# Fitting a nanobody to a helical patch on a DUF3368 protein

A surface that mixes greasy and charged side chains poses a chemical dilemma. Covering its hydrocarbon frees water, but covering its polar groups takes away their hydrogen-bond partners. The largely helical site here, on a DUF3368 domain-containing protein from Bacteroidota, sets leucine, isoleucine and tyrosine among arginines and acids.

Target sequence: MPDQEKQIEQIDWIKVKAPQDQGMIVQLLEKIGLGEAESIVLAMEEQAKYLIIDEYKGRMIADSYGIKIVGILGVLIQAKQKGAISAAKPHIDQLIEIGFRLDKKLIERVLKGLGEL

Starting nanobody: QVQLQESGGGLVQAGGSLRLSCAASGGKILLLLMGWFRQAPGKEREFVAASDYIDGSTYYADSVRGRFTISRDNAKNTVYLEMNSLKPEDTAVYYCAASDNNFTPFSRPENVNFWGQGTQVTVSS

A model of the two together, with the target as the first chain:
């Protein structure tokens, strides 16, 4: 019988946590979406080395708190534009498969802008 | 090589309006951030507004929030700045700015990859 591959959703190096500081979340909700606000607060509580965030207002706020950021969709766009990859879509599909949560509207906008939609 | 060309500057009375345009040309590069900075005489260049290609969001300096509107036409590779309720303190050279990445805050001039030559906006009392 073939060995079963570990399902991405069950990967033990991924931990799901909720931030505790609800007051800060509410304050941030005036400027950004819930997901971005929770991610920023969680990054501060966990002293995260990096925050993966592609939404611009969220990146600006994270930077103002001294949180180092990575924009994964921006990295893929830049890689294609420099010729390091021929297409972004296969890499986006791989990221989703391994458990990255990427906003569908952002993916569609990126792929449309790159002519891959 | 990406080039940015501003237009629409000029002289206007306080309370008036102007619309700036900036067209990008000279490359096949997708500009992830486009926006505007300004520099008044004797002052440092400061952030005004930005538009993010990926999520379509806009960001404004506090001094212009509610009065200025940035918009972007991706088909024309052009960004616009609608400036309303202009004040004498808005007098400056306005620079179009763009970046081929969105990893670093656009509000810091050192993170801008491409600059226009600037267009003068003068607001008289």
């Amino acid at each position: 019988m073939p060995d079963q591959e570990k399902q991405i959703e069950q990967i033990d190096w991924i931990k799901v946590k909720a931030p505790q500081d609800q007051g800060m979340i509410v304050q941030l909700l005036e400027k950004i979406g819930l997901g971005e606000a929770e991610s920023i607060v969680l990054a501060m509580e966990e002293q995260a080395k990096y925050l993966i965030i592609d939404e611009y207002k969220g990146r600006m706020i994270a930077d103002s708190y001294g949180i180092k950021i990575v924009g994964i969709l921006g990295v893929l766009i830049q890689a294609k534009q420099k010729g390091a990859i021929s297409a972004a879509k296969p890499h986006i599909d791989q990221l989703i498969e391994i458990g990255f949560r990427l906003d569908k509207k952002l993916i569609e906008r990126v792929l449309k802008g790159l002519g891959e939609l | 090589q990406v080039q940015l060309q501003e237009s629409g500057g000029g002289l206007v009375q306080a309370g008036g309006s102007l619309r700036l345009s900036c067209a990008a040309s000279g490359g096949k590069i997708l500009l992830l951030l486009m926006g505007w900075f300004r520099q008044a005489p004797g002052k440092e260049r400061e952030f005004v507004a930005a538009s993010d290609y990926i999520d379509g969001s806009t960001y404004y300096a506090d001094s212009v929030r509610g009065r200025f509107t940035i918009s972007r036409d991706n088909a024309k590779n052009t960004v616009y700045l609608e400036m309303n309720s202009l004040k004498p303190e808005d007098t400056a050279v306005y620079y179009c700015a763009a970046s081929d990445n969105n990893f670093t805050p656009f509000s810091r001039p050192e993170n801008v990859n491409f600059w226009g030559q600037g267009t003068q906006v003068t607001v008289s009392s």

Every structure and outcome below is a computer prediction, with nothing measured at the bench. Numbering runs sequentially along each chain, without an antibody scheme. Substitutions are always in the binder, mostly in its recognition loops, CDR1 to CDR3. Each candidate is built from and compared with the incumbent, the best design so far.

## Candidate 1

The first substitution is Tyr53 to Phe, in CDR2. The tyrosine rests against target Arg109 and hydrogen-bonds to the backbone of target Arg109 and Gly113.

The ranking is about level, so the starting design stays. Phenylalanine gives up the hydrogen bonds and settles against target Val110 and Gly113, suggesting that nonpolar contact can compensate for the hydroxyl.

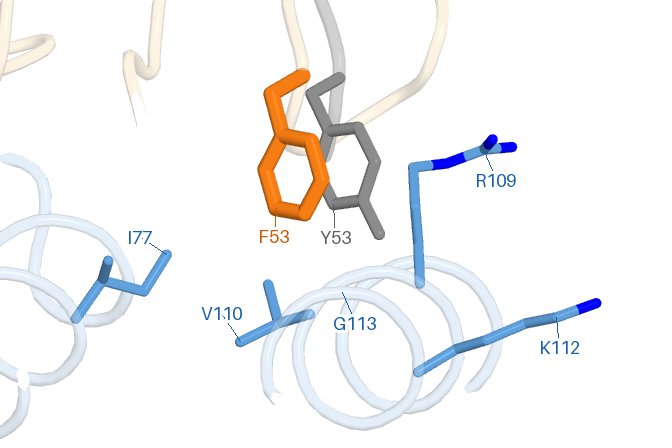
Tyr53 to Phe near target Arg109, Val110 and Gly113, with the old side chain gray, the new one orange and target residues blue. Only one of the repeated predictions is pictured each time, with dashes for its possible hydrogen bonds; only those that persist from model to model count as bonds in the text.

## Candidate 2

Next comes Ile54 to Ser. This CDR2 isoleucine nestles among target Leu73, Ile77, Leu106 and Val110.

The candidate ranks lower, with no reliable bound arrangement, and is dropped. Small, polar serine probably leaves this oily cluster unfilled.

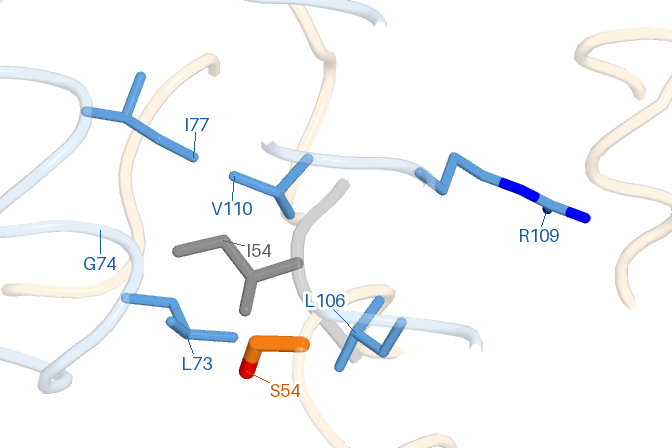
Ile54 to Ser beside target Leu73, Ile77, Leu106 and Val110.

## Candidate 3

Leu30 to Ile is paired with Asp52 to Phe. In CDR1, Leu30 touches target Ile77 and Gly113, and its backbone hydrogen-bonds to target Gln81. In CDR2, Asp52 lies against target Tyr56 and forms a salt bridge with target Arg59.

Expected to be a stronger binder, this becomes the incumbent. Ile30 keeps the backbone bond and contacts target Ile77, Gln81 and Leu114. Phe52 lies against target Tyr56 and Arg59, while binder Asn102 gains hydrogen bonds to target Arg59 and Gly71. An aromatic face may suit those flat side chains better than a charge does, though either substitution could account for the gain.

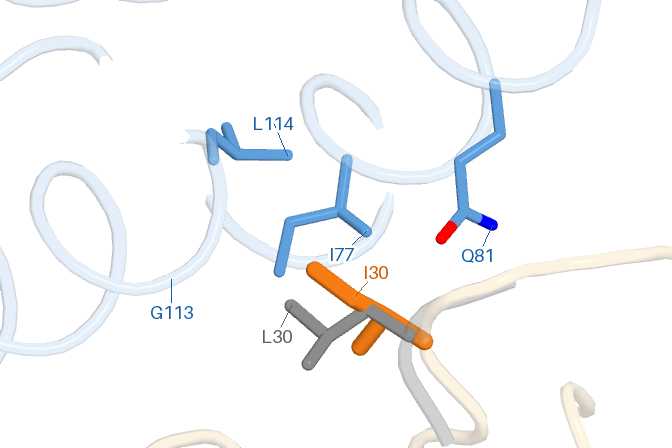
Leu30 to Ile beside target Ile77, Gln81, Gly113 and Leu114.

## Candidate 4

This candidate combines Leu33 to Glu in CDR1 with Ser107 to Val in CDR3. Leu33 leans on target Tyr56, which Ser107 only grazes.

It ranks worse and is set aside. With no dependable pose, the contacts cannot explain why. Both changes alter the surroundings of one target ring, so they may interact with each other or with their neighbors.

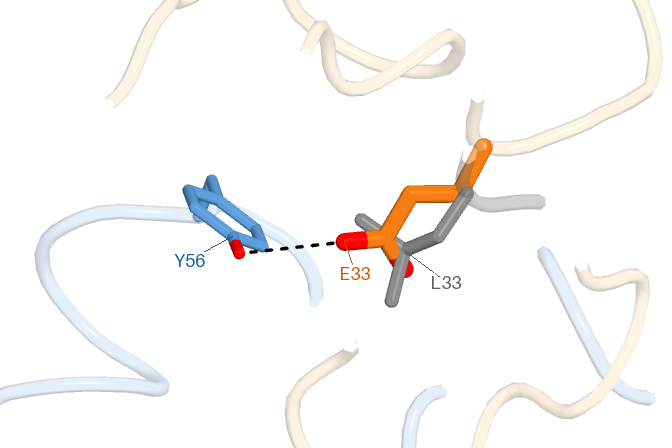
Leu33 to Glu beside target Tyr56.

## Candidate 5

Here the changes are Gly56 to Lys, Asn102 to Thr, Phe103 to Ile and Ser107 to Pro. Binder Gly56 and Ser107 skim target Arg109 and Tyr56, respectively. In CDR3, Asn102 hydrogen-bonds to target Arg59 and Gly71, and Phe103 covers target Val70.

The incumbent holds, as this set ranks lower and cannot be placed reliably. Shorter threonine may miss asparagine's partners, or proline may distort the loop, but no cause is isolated.

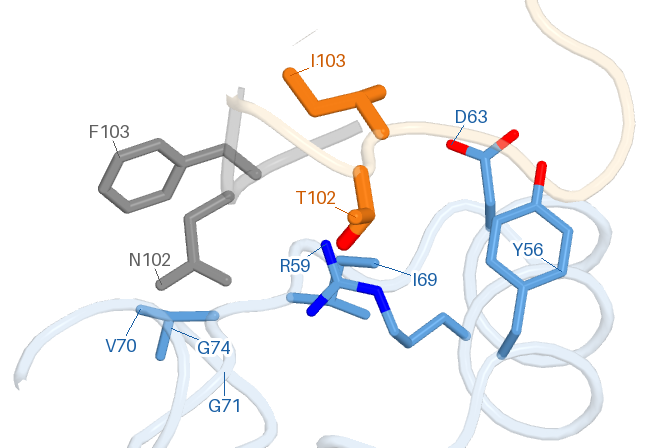
Asn102 to Thr and Phe103 to Ile, overlaid on the earlier pose near target Arg59, Val70 and Gly71.

## Candidate 6

Leu32 to Tyr accompanies Phe106 to Tyr. Leu32 sits against target Gly74, and the backbone of Phe106 hydrogen-bonds to target Tyr56.

A far weaker binder is predicted, with no trustworthy pose, and both are discarded. Glycine lets a neighbor approach the helix closely, perhaps leaving too little room for tyrosine at 32, though the added hydroxyl at 106 could also matter.

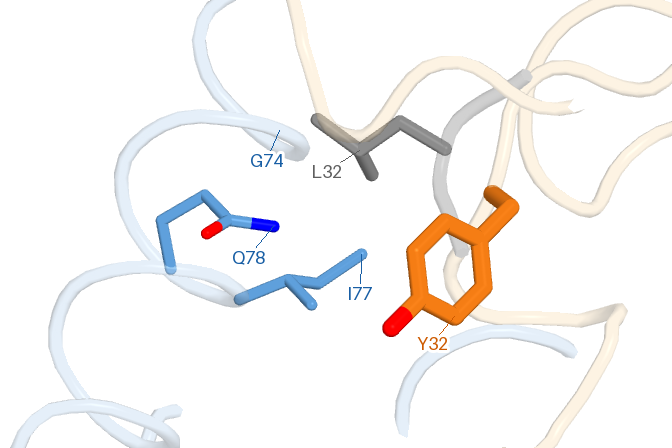
Leu32 to Tyr near target Gly74, Ile77 and Gln78.

## Candidate 7

Lys28 to Gly and Arg108 to Pro join the reversions Ile30 to Leu and Phe52 to Asp. Lys28 sits near the like charge of target Lys82, and Arg108 forms a salt bridge with target Asp63. Ile30 and Phe52 hold the contacts gained in candidate 3.

This ranks worse, lacks a convincing pose and goes no further. Undoing the earlier gain may outweigh any relief of charge repulsion, and the glycine and proline could also reshape their loops.

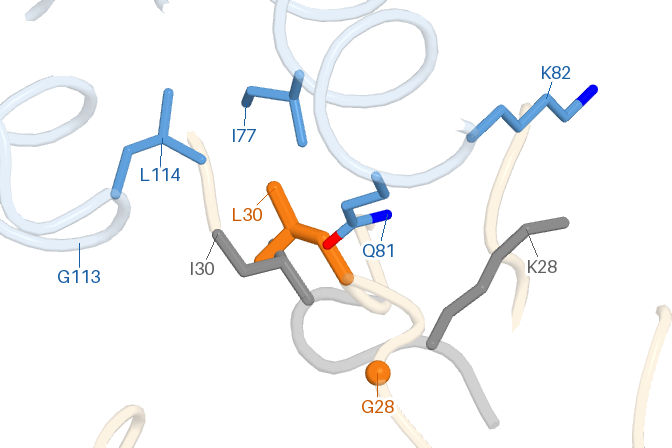
Ile30 to Leu and Lys28 to Gly, overlaid on the earlier pose near target Ile77, Gln81 and Lys82.

## Candidate 8

The substitutions are Ile30 to Leu, Tyr53 to Phe, Ile54 to Leu and Tyr59 to Leu. Binder Ile30 and Tyr53 share target Ile77, and Ile54 touches target Leu73 and Leu106. Binder Tyr59, in CDR2, covers target Tyr56 and Met60 and hydrogen-bonds to the backbone of target Lys57.

The candidate ranks far lower and is rejected, its placement uncertain. Every new side chain is hydrophobic, which suggests that shape matters as well as greasiness.

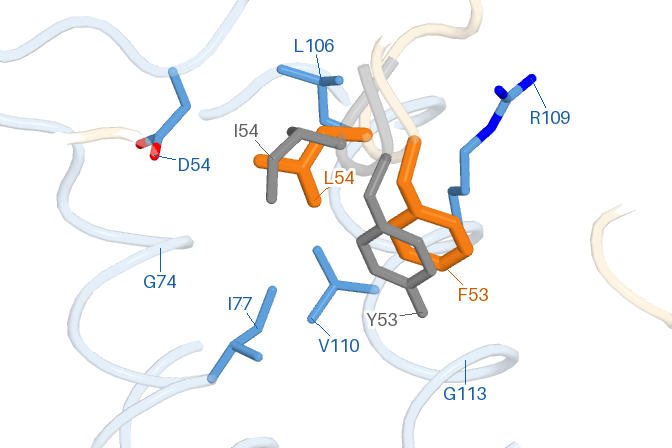
Ile54 to Leu and Tyr53 to Phe near target Ile77, Leu106 and Val110.

## Candidate 9

Leu33 to Asn, Phe52 to Trp, Tyr59 to Trp and Phe103 to His arrive together. Binder Leu33, Phe52 and Tyr59 all press on target Tyr56, while Phe103 meets target Val70.

The result ranks much worse, with no credible complex, leaving the incumbent in place. The tryptophans may crowd the target's tyrosine, or the polar replacements may weaken nonpolar contact.

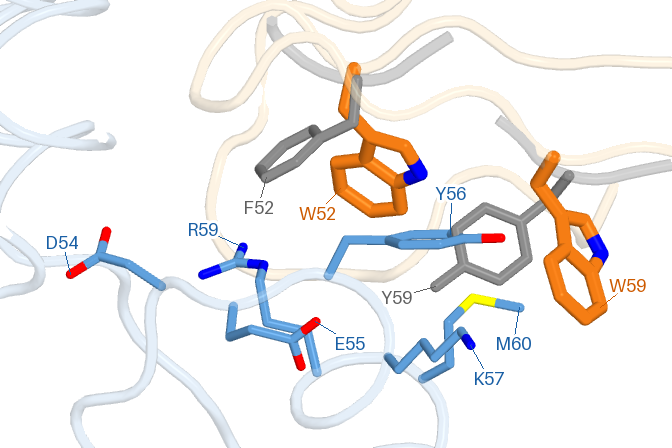
Phe52 to Trp and Tyr59 to Trp around target Tyr56, Arg59 and Met60.

## Candidate 10

Tyr59 to Ile comes with Ser107 to Val. The binder's tyrosine contacts target Tyr56, Lys57 and Met60, while the serine hardly reaches target Tyr56.

The pair ranks higher and takes over. Ile59 retains contact with target Tyr56 but loses the bond to Lys57, and Val107 now covers target Met60. The compact side chains may divide this surface more comfortably. Val107 also appeared in candidate 4, so its value may depend on its neighbors.

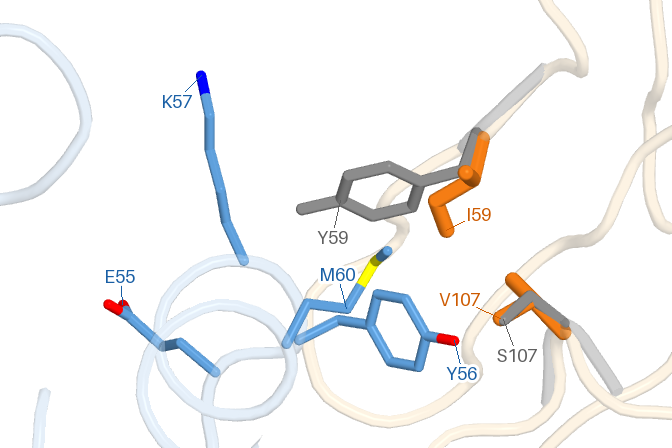
Tyr59 to Ile and Ser107 to Val near target Tyr56, Lys57 and Met60.

## Candidate 11

This round brings Ile29 to Thr, Tyr53 to Phe, Thr104 to Arg and Phe106 to Met. Ile29 brushes target Gln81, and Thr104 brushes target Arg59 and Ile69. Tyr53 touches target Ile77 and Val110 and hydrogen-bonds with target Arg109. Phe106 still bonds through its backbone to target Tyr56.

Ranking better, it becomes the new incumbent. Phe53 contacts target Ile77 and Gly113 and keeps its backbone bond to Arg109, while binder Ile54 regains target Val110. The other new residues make only glancing contact, and binder Arg108 loses its salt bridge. The contacts offer no clear explanation for the gain.

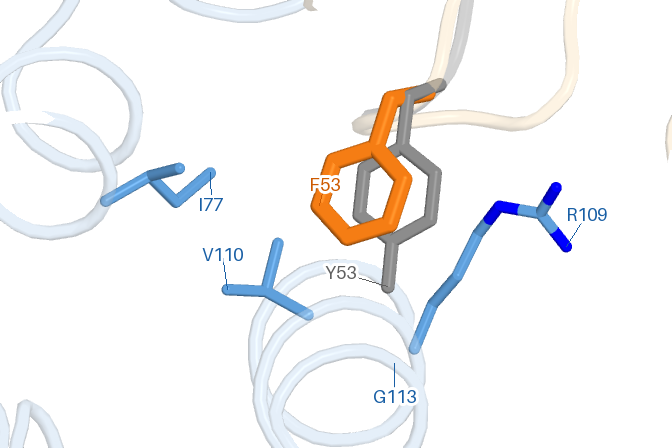
Tyr53 to Phe near target Ile77, Arg109, Val110 and Gly113.

## Candidate 12

Ile30 to Leu and Phe53 to Tyr restore starting residues. Both current side chains touch target Ile77 and Gly113, and Ile30 also reaches target Leu114 and Gln81.

This is expected to be a much weaker binder and is not kept. Both new residues retain target Ile77 but lose Gly113, and Leu30 also loses target Leu114 and the backbone bond to Gln81. Since tyrosine and phenylalanine were comparable in candidate 1, position 30 is the likelier cause.

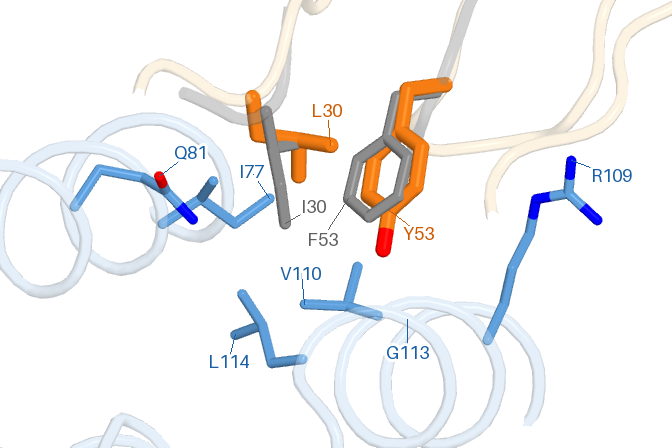
Phe53 to Tyr and Ile30 to Leu near target Ile77, Gln81, Gly113 and Leu114.

## Candidate 13

Ile30 to Val is tried with Phe52 to Glu. Ile30 spans target Ile77, Gly113 and Leu114, while Phe52 rests on target Tyr56 and Arg59.

The pair ranks far lower, gives no secure pose and is abandoned. Valine may be too short, or glutamate's possible salt bridge may be a poor exchange for the ring.

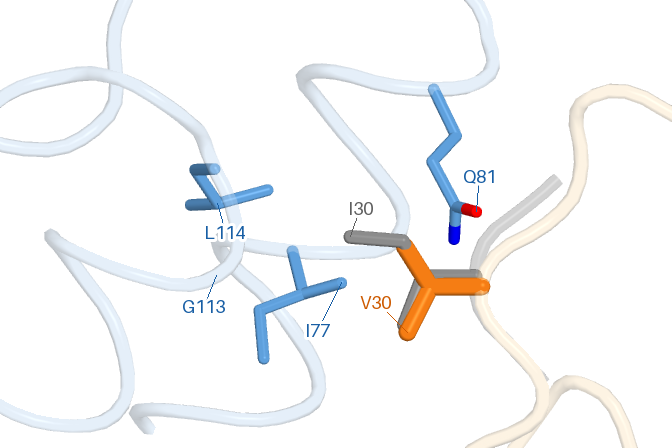
Ile30 to Val near target Ile77, Gly113 and Leu114.

## Candidate 14

Lys28 to Arg is combined with Asp55 to Ala. Lys28 now just grazes target Gln81. Asp55, in CDR2, hydrogen-bonds to the backbone of target Tyr56 while sitting against the like-charged target Glu55.

The incumbent stays, since this ranks far worse and has no reliable pose. Alanine removes the possible repulsion but also the hydrogen bond, although the arginine clouds the interpretation.

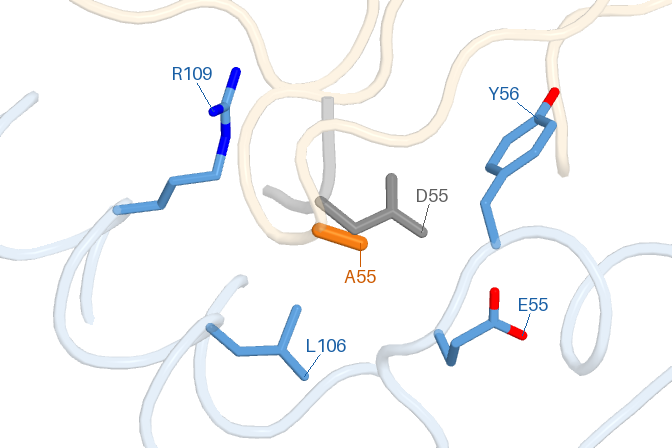
Asp55 to Ala near target Glu55 and Tyr56.

## Candidate 15

Asp55 to Ala now appears alone, replacing the same acid beside target Glu55 and Tyr56.

Again the candidate ranks far lower, cannot be placed with confidence and is dropped. This substitution is therefore enough to cause a large loss. The bond to the target's backbone probably outweighs the repulsion, and aspartate may also help shape CDR2.

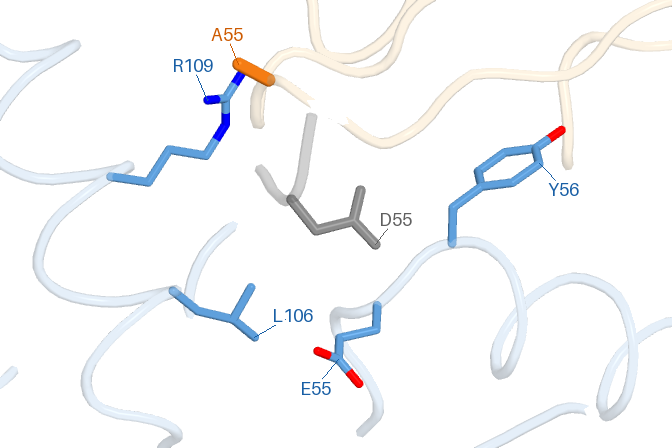
Asp55 to Ala, overlaid on the earlier pose near target Glu55 and Tyr56.

## Candidate 16

Leu33 to Glu returns by itself, with the leucine still resting on target Tyr56.

It ranks higher and is adopted. Glu33 keeps that contact and adds a hydrogen bond to the tyrosine, while binder Ala50 reaches target Tyr56 and binder Ile59 reaches target Met60. Glutamate plausibly suits a partner offering both a ring and a hydroxyl. Yet candidate 4 also carried Glu33 and Val107, so the benefit seems to depend on intervening changes, perhaps the smaller residue at binder position 59.

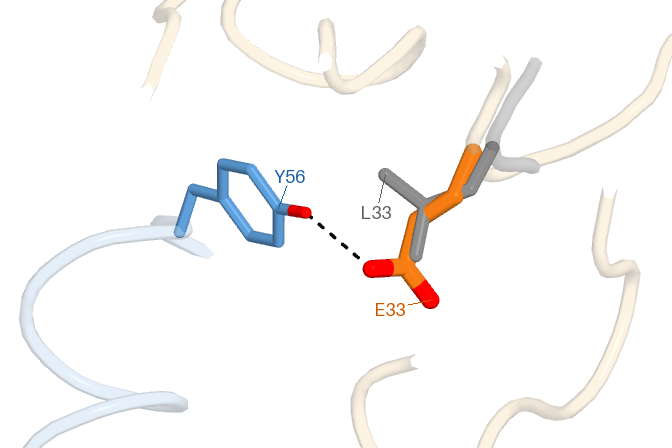
Leu33 to Glu beside target Tyr56.

## What this target asks of a binder

Candidate 16 is the overall best, ranking far above the start with a confidently predicted interface. It carries forward the substitutions from candidates 3, 10, 11 and 16.

Final nanobody: QVQLQESGGGLVQAGGSLRLSCAASGGKTILLEMGWFRQAPGKEREFVAASFFIDGSTIYADSVRGRFTISRDNAKNTVYLEMNSLKPEDTAVYYCAASDNNFRPMVRPENVNFWGQGTQVTVSS

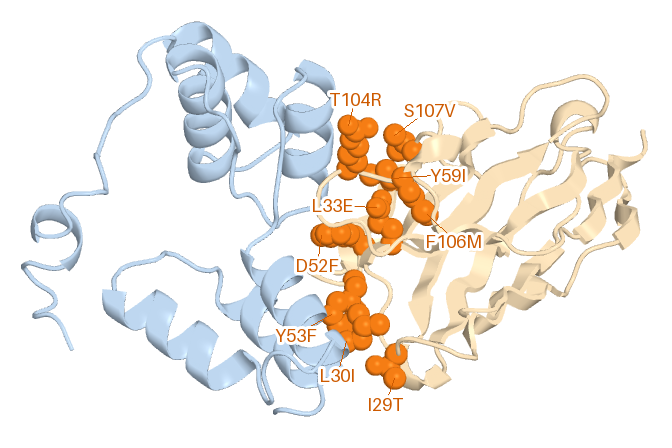
The final complex, with the target pale blue, the binder pale orange and side chains that differ from the start as orange spheres.

The predictions favor well-fitted hydrophobic side chains around target Ile77: isoleucine at binder positions 30 and 54, and an aromatic ring at 53. Around target Tyr56 and Met60, they favor binder Phe52 with compact Ile59 and Val107, though these were gained in combinations. Binder Asn102 and Phe103 cover the stretch from target Val70 to Gly74.

Polar groups fare best with a definite partner. Binder Asp55 bonds to the backbone of target Tyr56, and Glu33, given suitable neighbors, bonds to that same residue. The starting salt bridges appear dispensable.

The clearest things to avoid are serine at binder position 54 and alanine at 55. On evidence from combined substitutions only, the predictions also disfavor leucine or valine at 30, acids at 52, and bulkier rings at 32, 52 and 59.